The starting design is an antibody Fv directed at an Adenylyl/Guanylyl and SMODS C-terminal sensor domain-containing protein from an unclassified Streptomyces.

Target: MRINAQVLPKSGFRHGPLRRLRRVSVLQSLRFTITTDVPEPYDLYWKIRNRGPEAAALDQLRGEIIFDEDRSRIRKESTSWKGQHYVEVYIVKNGRVLATDHHDVVIS

Starting design: VH: QVQLVQSGAEVKKPGSSVKVSCKASGGTLSYYAVSWVRQAPGQGLEWMGGISPRYGTTNYAQKFQGRVTITADESTSTAYMELSSLRSEDTAVYYCARSFQYSAGSPGYWDFSFRIWGQGTTVTVSS VL: QSALTQPASVSASPGQSITISCTGTSSEIGDYNLVSWYQQHPGKAPKLLIFDDDQRSSGVSHRFSGSKSGNTASLTISGLQAEDEADYYCASSVDGKTLVFGTGTKVTVL

Here is the predicted structure of the unmutated complex.
């Protein structure tokens, strides 16, 4: 199970796989997808965690788990606060977690 | 599976108002933005505005500013669009559509890829 | 508010390829505005085909592809089939807060 994070184009900024870029600027966009060998059907959950002093000062230290209701296997986010954030994903089938992954999101 | 179910057809007189509902069935509006898009007979799609139900943040197309009011009730997973001072040219099918609300971003910035659409509500304005 | 410009209609025979253009100003369509494409059959709600300029929505045939160059986005339908006869709309998120649709293109399969 693997999270893929793509930094989307913006004037004056690099774009492409976040693993290659290592970091992303504020005011950009991210698209998260997954690669898995777990066969459908399954439920997918995203966890998006904001961290760091800027997010804390704005009461944006989120860690909520978000169900992939659309079954798109895609989650899109914007970059608003500098810090070392992360995204996690969970594959659930028959009430059991079958796969997980974690991807750091460094916003500078 | 998630569906957006809209209220039924309306026939209205010029100068009145209409309020259309859009309920998420089998899902929620948390972490989503709900937009309203209309289509006059034989015409194209026109974005009117939208709301983030979790945060209450609204965005409106300039053409509709002052005539449209978009509201939501996150607890019932229902969004509403009210159009006032109706004219005959407001005769159209009105769709609601759902896209991602960024959970890590500013509440006023939205993904505008509409992955789920309501069935449409026909509003006819005639004298 | 101006709509994005699309051709009013395009027609071709089954098996052929067509391309639908969507043109705006640099502030409406450029490297930094994400374009989506929708298919609409008569009497139906629109269906998302392409998002983020070139990404296929789940369940959409690989015969559909999107691209963008300068102020023009394009939808290409290869191997045209009878069920592709529909109206097609582009849309752009101009400022991350508002959206503009294209004028729409009627595709006819001959």
């Amino acid at each position: 199970m693997r999270i893929n994070a793509q930094v989307l184009p913006k004037s004056g900024f690099r774009h492409g796989p976040l693993r290659r870029l290592r970091r992303v600027s504020v005011l950009q966009s991210l698209r998260f997808t997954i690669t898995t060998d777990v066969p459908e059907p399954y439920d997918l959950y995203w966890k998006i965690r904001n961290r760091g002093p800027e997010a804390a000062a704005l009461d944006q230290l989120r860690g909520e788990i978000i169900f992939d209701e659309d079954r798109s296997r895609i989650r899109k986010e914007s970059t608003s606060w500098k810090g070392q954030h992360y995204v996690e994903v969970y594959i659930v089938k028959n009430g059991r977690v079958l796969a997980t992954d974690h991807h750091d999101v460094v916003i500078s | 599976q998630v569906q957006l179910v809209q209220s039924g057809a309306e026939v209205k007189k010029p100068g009145s108002s209409v309020k259309v509902s859009c309920k998420a069935s089998g899902g929620t509006l948390s972490y989503y933005a709900v937009s309203w898009v209309r289509q006059a007979p034989g015409q194209g799609l026109e974005w009117m505005g939208g709301i983030s139900p979790r945060y209450g943040t609204t965005n409106y197309a300039q053409k509709f500013q002052g005539r449209v009011t978009i509201t939501a009730d996150e607890s019932t997973s229902t969004a509403y669009m009210e159009l006032s001072s109706l004219r005959s040219e407001d005769t159209a099918v009105y769709y609601c559509a759902r896209s991602f609300q960024y959970s890590a971003g500013s509440p006023g910035y939205w993904d505008f890829s509409f992955r789920i659409w309501g069935q449409g509500t026909t509003v006819t304005v005639s004298s | 508010q101006s709509a994005l410009t699309q051709p009013a209609s395009v027609s071709a025979s089954p098996g052929q390829s067509i391309t639908i253009s969507c043109t705006g100003t640099s502030s409406e369509i450029g490297d930094y505005n994400l374009v989506s494409w929708y298919q609409q059959h008569p009497g139906k709600a629109p269906k998302l085909l392409i998002f983020d300029d070139d990404q296929r929505s789940s369940g959409v045939s690989h015969r559909f592809s999107g691209s963008k160059s300068g102020n023009t986005a394009s939808l290409t339908i290869s191997g045209l089939q009878a069920e592709d006869e529909a109206d097609y709309y582009c849309a752009s998120s101009v400022d991350g807060k508002t959206l503009v649709f294209g004028t729409g293109t009627k595709v006819t399969v001959l």

Binder residues are marked HC (heavy chain) or LC (light chain) and numbered sequentially along each chain; unmarked residues belong to the target. HC CDR3 lies along the target strand from Arg75 to Ser78, and HC Arg98 pairs with Glu69 and Asp70 in the adjoining loop. The light chain reaches Lys10, Ser11, Arg31 and Lys76.

All structures and binding effects here are computed, not measured, and may be mistaken. Each trial edits the incumbent, the best design so far.

## Trial 1: LC 52

LC Asp52 forms salt bridges with Arg31 and Lys76. What does LC D52N do?

Prediction: Binding is computed to be far weaker, and no reliable pose emerges. Asparagine keeps the shape but drops the charge, which these two basic neighbors probably require.

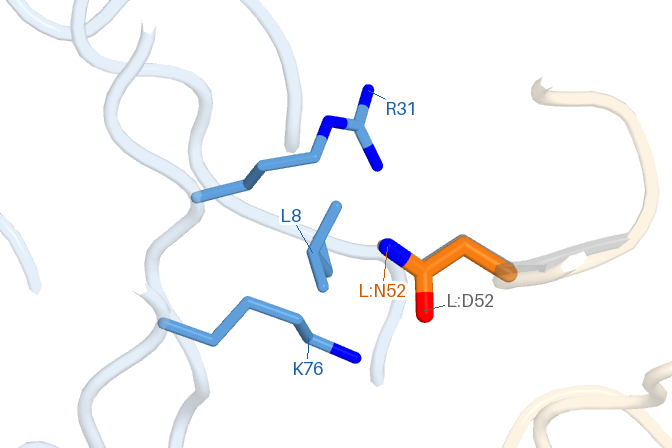
LC D52N overlaid on the earlier pose near Leu8, Arg31 and Lys76, with the old side chain gray, the new one orange and target residues blue. These views use one predicted model apiece and draw its polar contacts as dashes; the discussion ignores those that don't recur across predictions.

## Trial 2: HC 31 and 111

HC Tyr31 hydrogen-bonds to Glu64 and rests on Ile66, while HC Asp111 pairs with Lys76. How does HC Y31N + D111E fare?

Prediction: The modelled interaction gets stronger, making this the incumbent. HC Glu111 keeps the salt bridge, HC Asn31 only grazes Ile66 and Arg75, and LC Leu34 now meets Leu8. With several HC CDR3 contacts also lost, the gain has no obvious explanation.

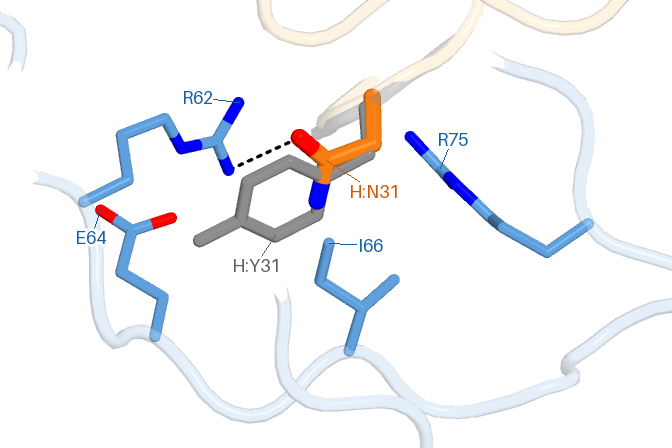
HC Y31N beside Arg62, Glu64, Ile66 and Arg75.

## Trial 3: HC 32, 102 and 108

HC Tyr32 rests on Glu69, HC Tyr102 covers Lys76 through Ser78, and HC Gly108 brushes Ser78 and Ser80. What about HC Y32I + Y102R + G108K?

Prediction: The calculation strongly disfavors it and yields no trustworthy pose. Added positive charge near Lys76 could contribute, but the edits cannot be separated.

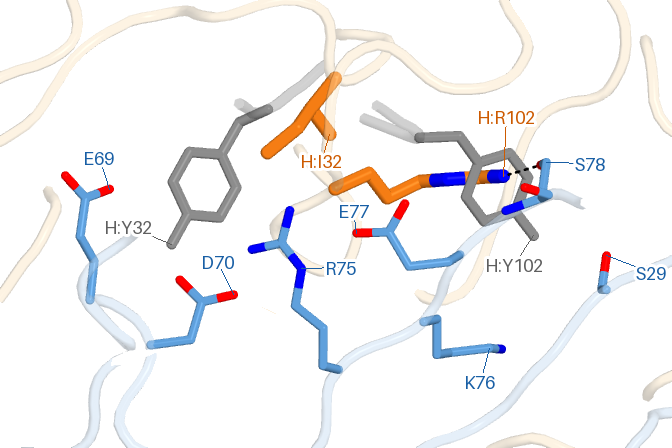
HC Y102R + Y32I with Glu69, Asp70 and Arg75 through Ser78.

## Trial 4: HC 102 and 115

HC Tyr102 still covers that strand, and HC Arg115 lightly touches Asp70 and Ser72. Does HC Y102R + R115F help?

Prediction: It is predicted to bind much more weakly. HC Phe115 settles against Asp70 and Ser72. HC Arg102 hydrogen-bonds to Ser29 but sits near Lys76, so charge repulsion is a plausible cost.

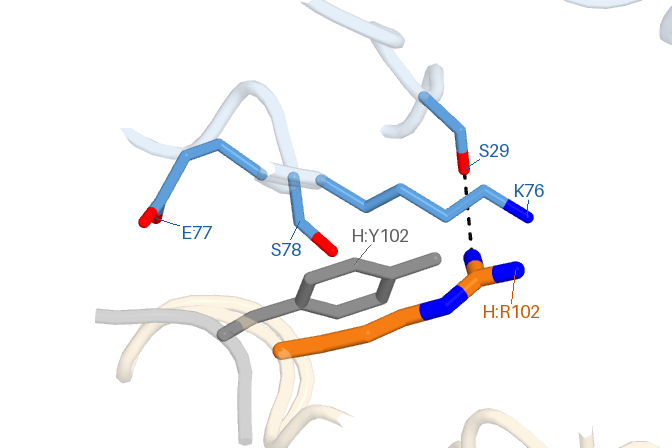
HC Y102R among Ser29, Lys76, Glu77 and Ser78.

## Trial 5: HC 100, 103 and 111

HC Phe100 lies against Ile74 and Lys76, HC Ser103 skims Ile48, Arg62, Arg75 and Glu77, and HC Glu111 pairs with Lys76. What follows from HC F100W + S103R + E111L?

Prediction: The set is computed to be highly unfavorable, with the pose left uncertain. Leucine cannot form the salt bridge, and the two enlarged side chains may crowd the strand.

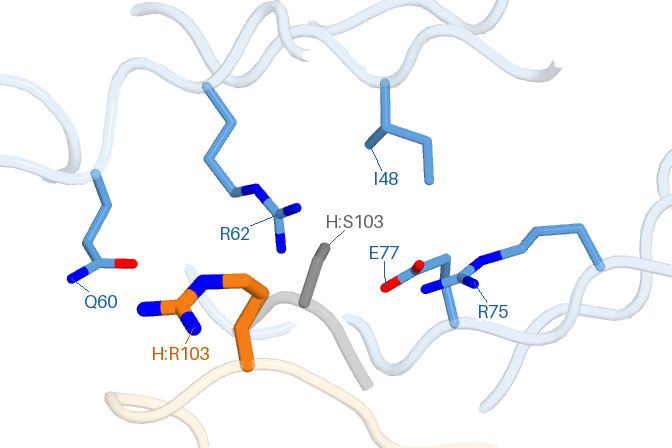
HC S103R overlaid on the earlier pose near Arg62, Arg75 and Glu77.

## Trial 6: HC 99, 102 and 110

HC Ser99 and HC Trp110 make no lasting target contact, whereas HC Tyr102 spans Lys76 through Ser78. How does HC S99D + Y102Q + W110F compare?

Prediction: The modelled interaction gets weaker. HC Gln102 makes a backbone hydrogen bond to Arg75, and the other two stay off the target. The contacts identify no clear culprit.

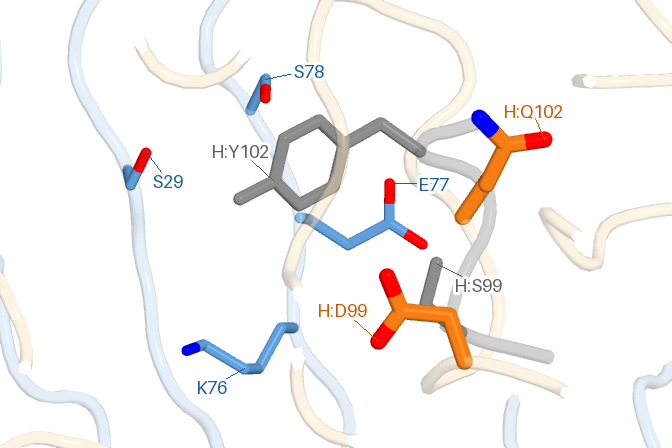
HC Y102Q + S99D with Ser29, Lys76, Glu77 and Ser78.

## Trial 7: HC 102

What if HC Y102Q alone replaces the ring lying along that strand?

Prediction: This design is predicted to bind more tightly and becomes the incumbent. HC Gln102 leans on Lys76, HC Gln101 gains a hydrogen bond to Arg75, and HC Asn31 settles on Ile66. A slimmer, neutral side chain may let the loop seat better. Trial 6's setback therefore points to HC S99D, HC W110F or both, perhaps through loop shape.

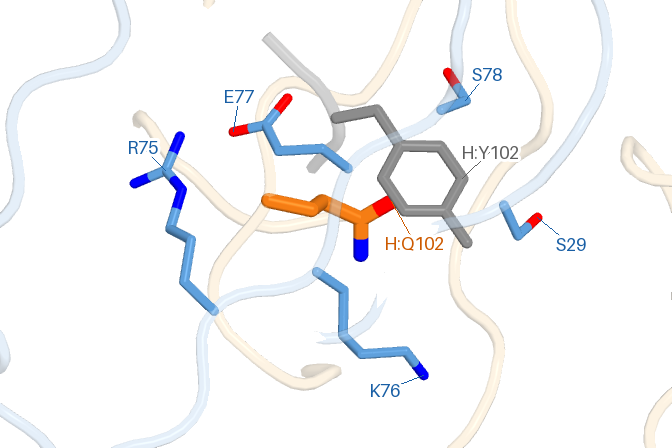
HC Y102Q with Ser29 and Arg75 through Ser78.

## Trial 8: HC 111, LC 32 and 34

HC Glu111 pairs with Lys76, LC Tyr32 touches Lys10, and LC Leu34 touches Leu8. What comes of HC E111D + LC Y32N + LC L34Y?

Prediction: The calculation favors the trio, and it carries forward. The restored HC Asp111 keeps the salt bridge, and LC Asn32 hydrogen-bonds to the Ser11 backbone. LC Tyr34 covers Leu8, Pro9 and Ser29 and hydrogen-bonds to the Pro9 backbone. A better fit to this loop's exposed backbone is the likely benefit, though no edit is isolated.

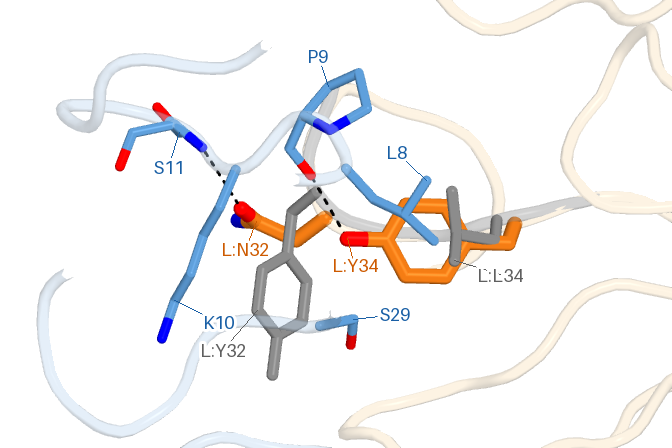
LC L34Y + Y32N against Leu8 through Ser11 and Ser29.

## Trial 9: HC 101 and 115, LC 32

HC Gln101 hydrogen-bonds to Arg75 and the backbones of Phe67 and Lys76. HC Arg115 now pairs with Asp70, and LC Asn32 holds Ser11. What does HC Q101P + HC R115N + LC N32Y do?

Prediction: Modelled binding weakens sharply. HC Pro101 loses the bonds to Phe67 and Arg75, HC Asn115 trades a salt bridge for a hydrogen bond, and LC Tyr32 offers only packing. These polar losses probably add up.

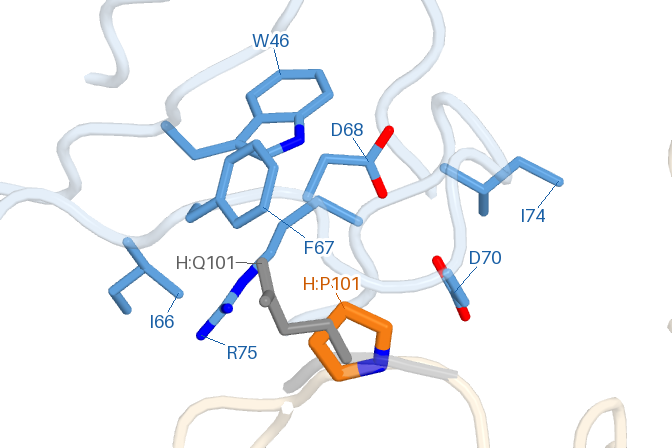
HC Q101P near Phe67, Asp70, Ile74 and Arg75.

## Trial 10: HC 108 and 109

HC Gly108 brushes Ser78 and Ser80, while HC Tyr109 hydrogen-bonds to Lys10 and Ser78 and rests on Leu27. How does HC G108I + Y109W fare?

Prediction: The pair is computed to be unfavorable. HC Ile108 finds no stable partner, and HC Trp109 merely lies against Ser78. Losing the tyrosine's hydroxyl or the glycine's flexibility could be responsible.

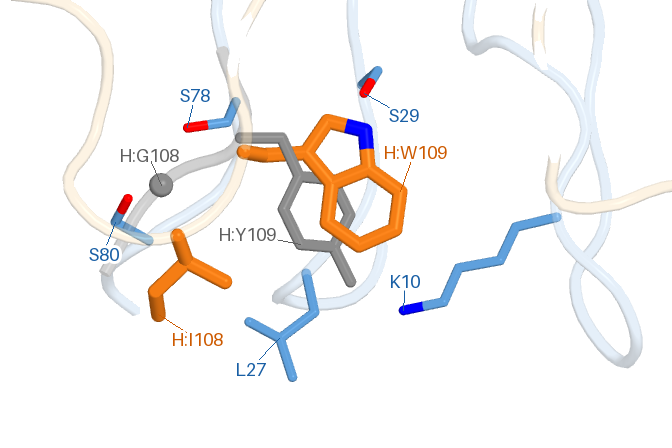
HC Y109W + G108I with Lys10, Leu27, Ser78 and Ser80.

## Trial 11: HC 108 and 111, LC 52

HC Gly108 sits by Ser78 and Ser80, HC Asp111 pairs with Lys76, and LC Asp52 bridges Arg31 and Lys76. What about HC G108L + HC D111E + LC D52Y?

Prediction: Far weaker binding is predicted, without a dependable pose. Earlier incumbents tolerated HC Glu111, so suspicion falls on the lost LC charge and the bulk at HC 108.

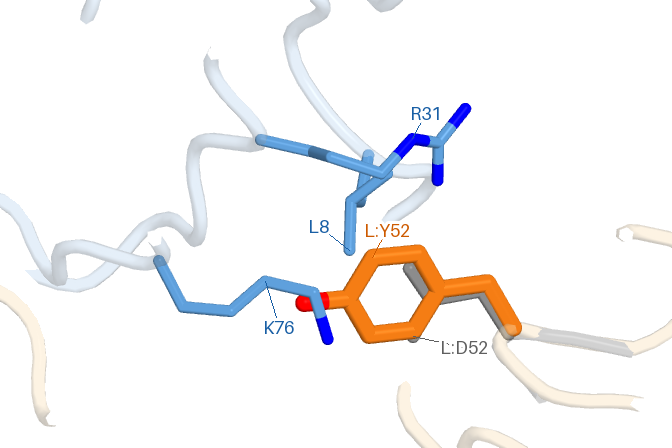
LC D52Y overlaid on the earlier pose near Leu8, Arg31 and Lys76.

## Trial 12: HC 31 and 107, LC 52

HC Asn31 rests on Ile66, HC Pro107 rests on Trp81, and LC Asp52 holds its salt bridges. Does HC N31I + HC P107W + LC D52Q help?

Prediction: It is heavily disfavored by the calculation, and its placement is unresolved. Neutralizing LC 52 may be enough to explain this, as in trial 1.

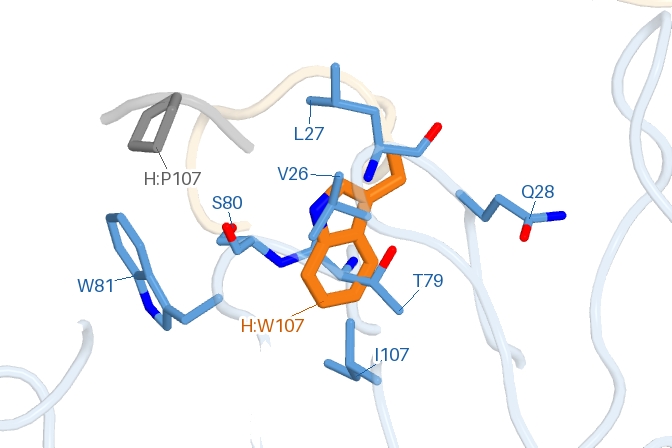
HC P107W overlaid on the earlier pose near Leu27, Ser80 and Trp81.

## Trial 13: HC 55 and 101

HC Tyr55 grazes Gln60, and HC Gln101 bonds to Phe67, Arg75 and Lys76. What follows from HC Y55H + Q101V?

Prediction: The modelled interaction gets much weaker. HC His55 has no lasting contact, and HC Val101 only skims Arg75 and Lys76. The vanished glutamine hydrogen bonds seem the likelier cause.

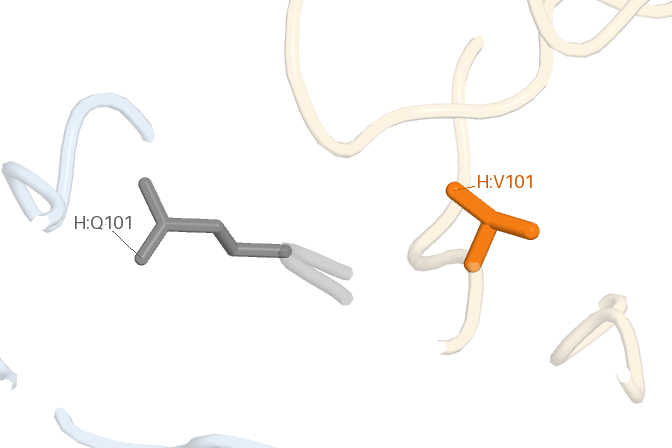
HC Q101V, with the old binder overlaid on the new pose and no target residue near enough to draw.

## Trial 14: HC 107

HC Pro107 lies against Trp81. What does HC P107S do?

Prediction: The edit is computed to be unfavorable. Serine loses Trp81, and HC Gln101 releases the Phe67 backbone. Proline probably supplies both a nonpolar surface and a brace for the loop.

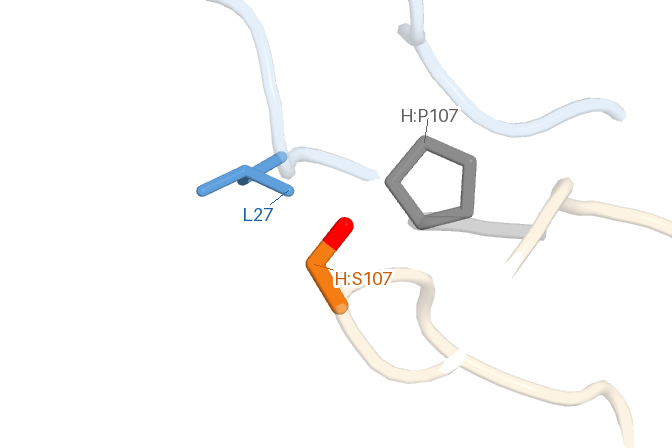
HC P107S near Leu27, with the old binder overlaid on the new pose.

## Trial 15: HC 28 and 101, LC 34

HC Thr28 hydrogen-bonds to Glu69, HC Gln101 bonds to Phe67, Arg75 and Lys76, and LC Tyr34 covers Leu8, Pro9 and Ser29. How does HC T28N + HC Q101Y + LC L34V's substitution, here Y34V, compare?

Prediction: It is predicted to bind far more weakly. HC Asn28 scarcely reaches Glu69, HC Tyr101 lies on Ile66 and Arg75, and LC Val34 keeps only Pro9. All three shed hydrogen bonds, likely a shared cost.

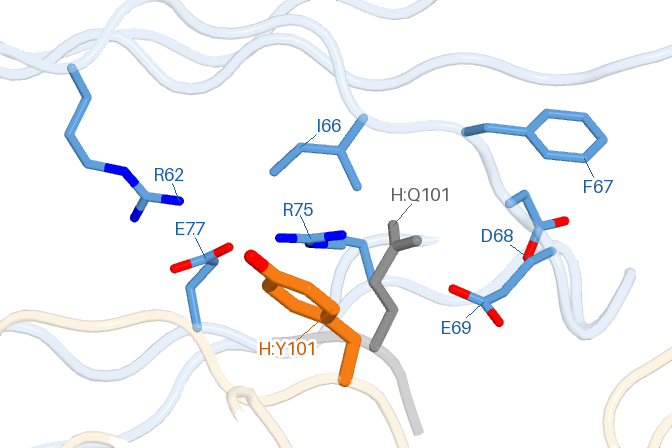
HC Q101Y near Ile66, Phe67, Arg75 and Glu77.

## What this target wants

The best design comes from trial 8 and differs from the start by HC Y31N + HC Y102Q + LC Y32N + LC L34Y. It is predicted to bind far more tightly, with a confidently modelled interface.

Final design: VH: QVQLVQSGAEVKKPGSSVKVSCKASGGTLSNYAVSWVRQAPGQGLEWMGGISPRYGTTNYAQKFQGRVTITADESTSTAYMELSSLRSEDTAVYYCARSFQQSAGSPGYWDFSFRIWGQGTTVTVSS VL: QSALTQPASVSASPGQSITISCTGTSSEIGDNNYVSWYQQHPGKAPKLLIFDDDQRSSGVSHRFSGSKSGNTASLTISGLQAEDEADYYCASSVDGKTLVFGTGTKVTVL

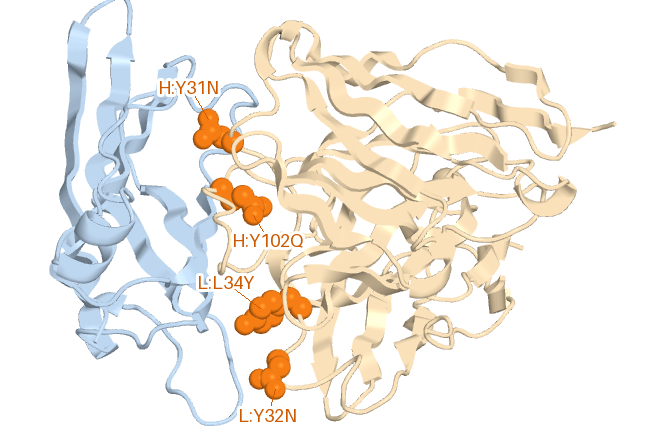
The final complex, with the target pale blue, the binder pale orange and side chains that differ from the start as orange spheres.

The predictions favor complementary charges: aspartate at LC 52 for Arg31 and Lys76, and an acid at HC 111 for Lys76. The arginines at HC 98 and 115 meet the acidic Glu69 and Asp70 loop, though HC 98 goes untested.

They also favor neutral glutamine at HC 102 and proline at HC 107 against Trp81. Evidence from combined edits supports hydrogen-bonding side chains at HC Gln101, HC Tyr109, LC Asn32 and LC Tyr34.

Above all, the calculations argue against neutralizing LC 52. More tentatively, they discourage positive charge at HC 102, bulk at HC 108, and trading the hydrogen bonds of HC Gln101 for packing alone.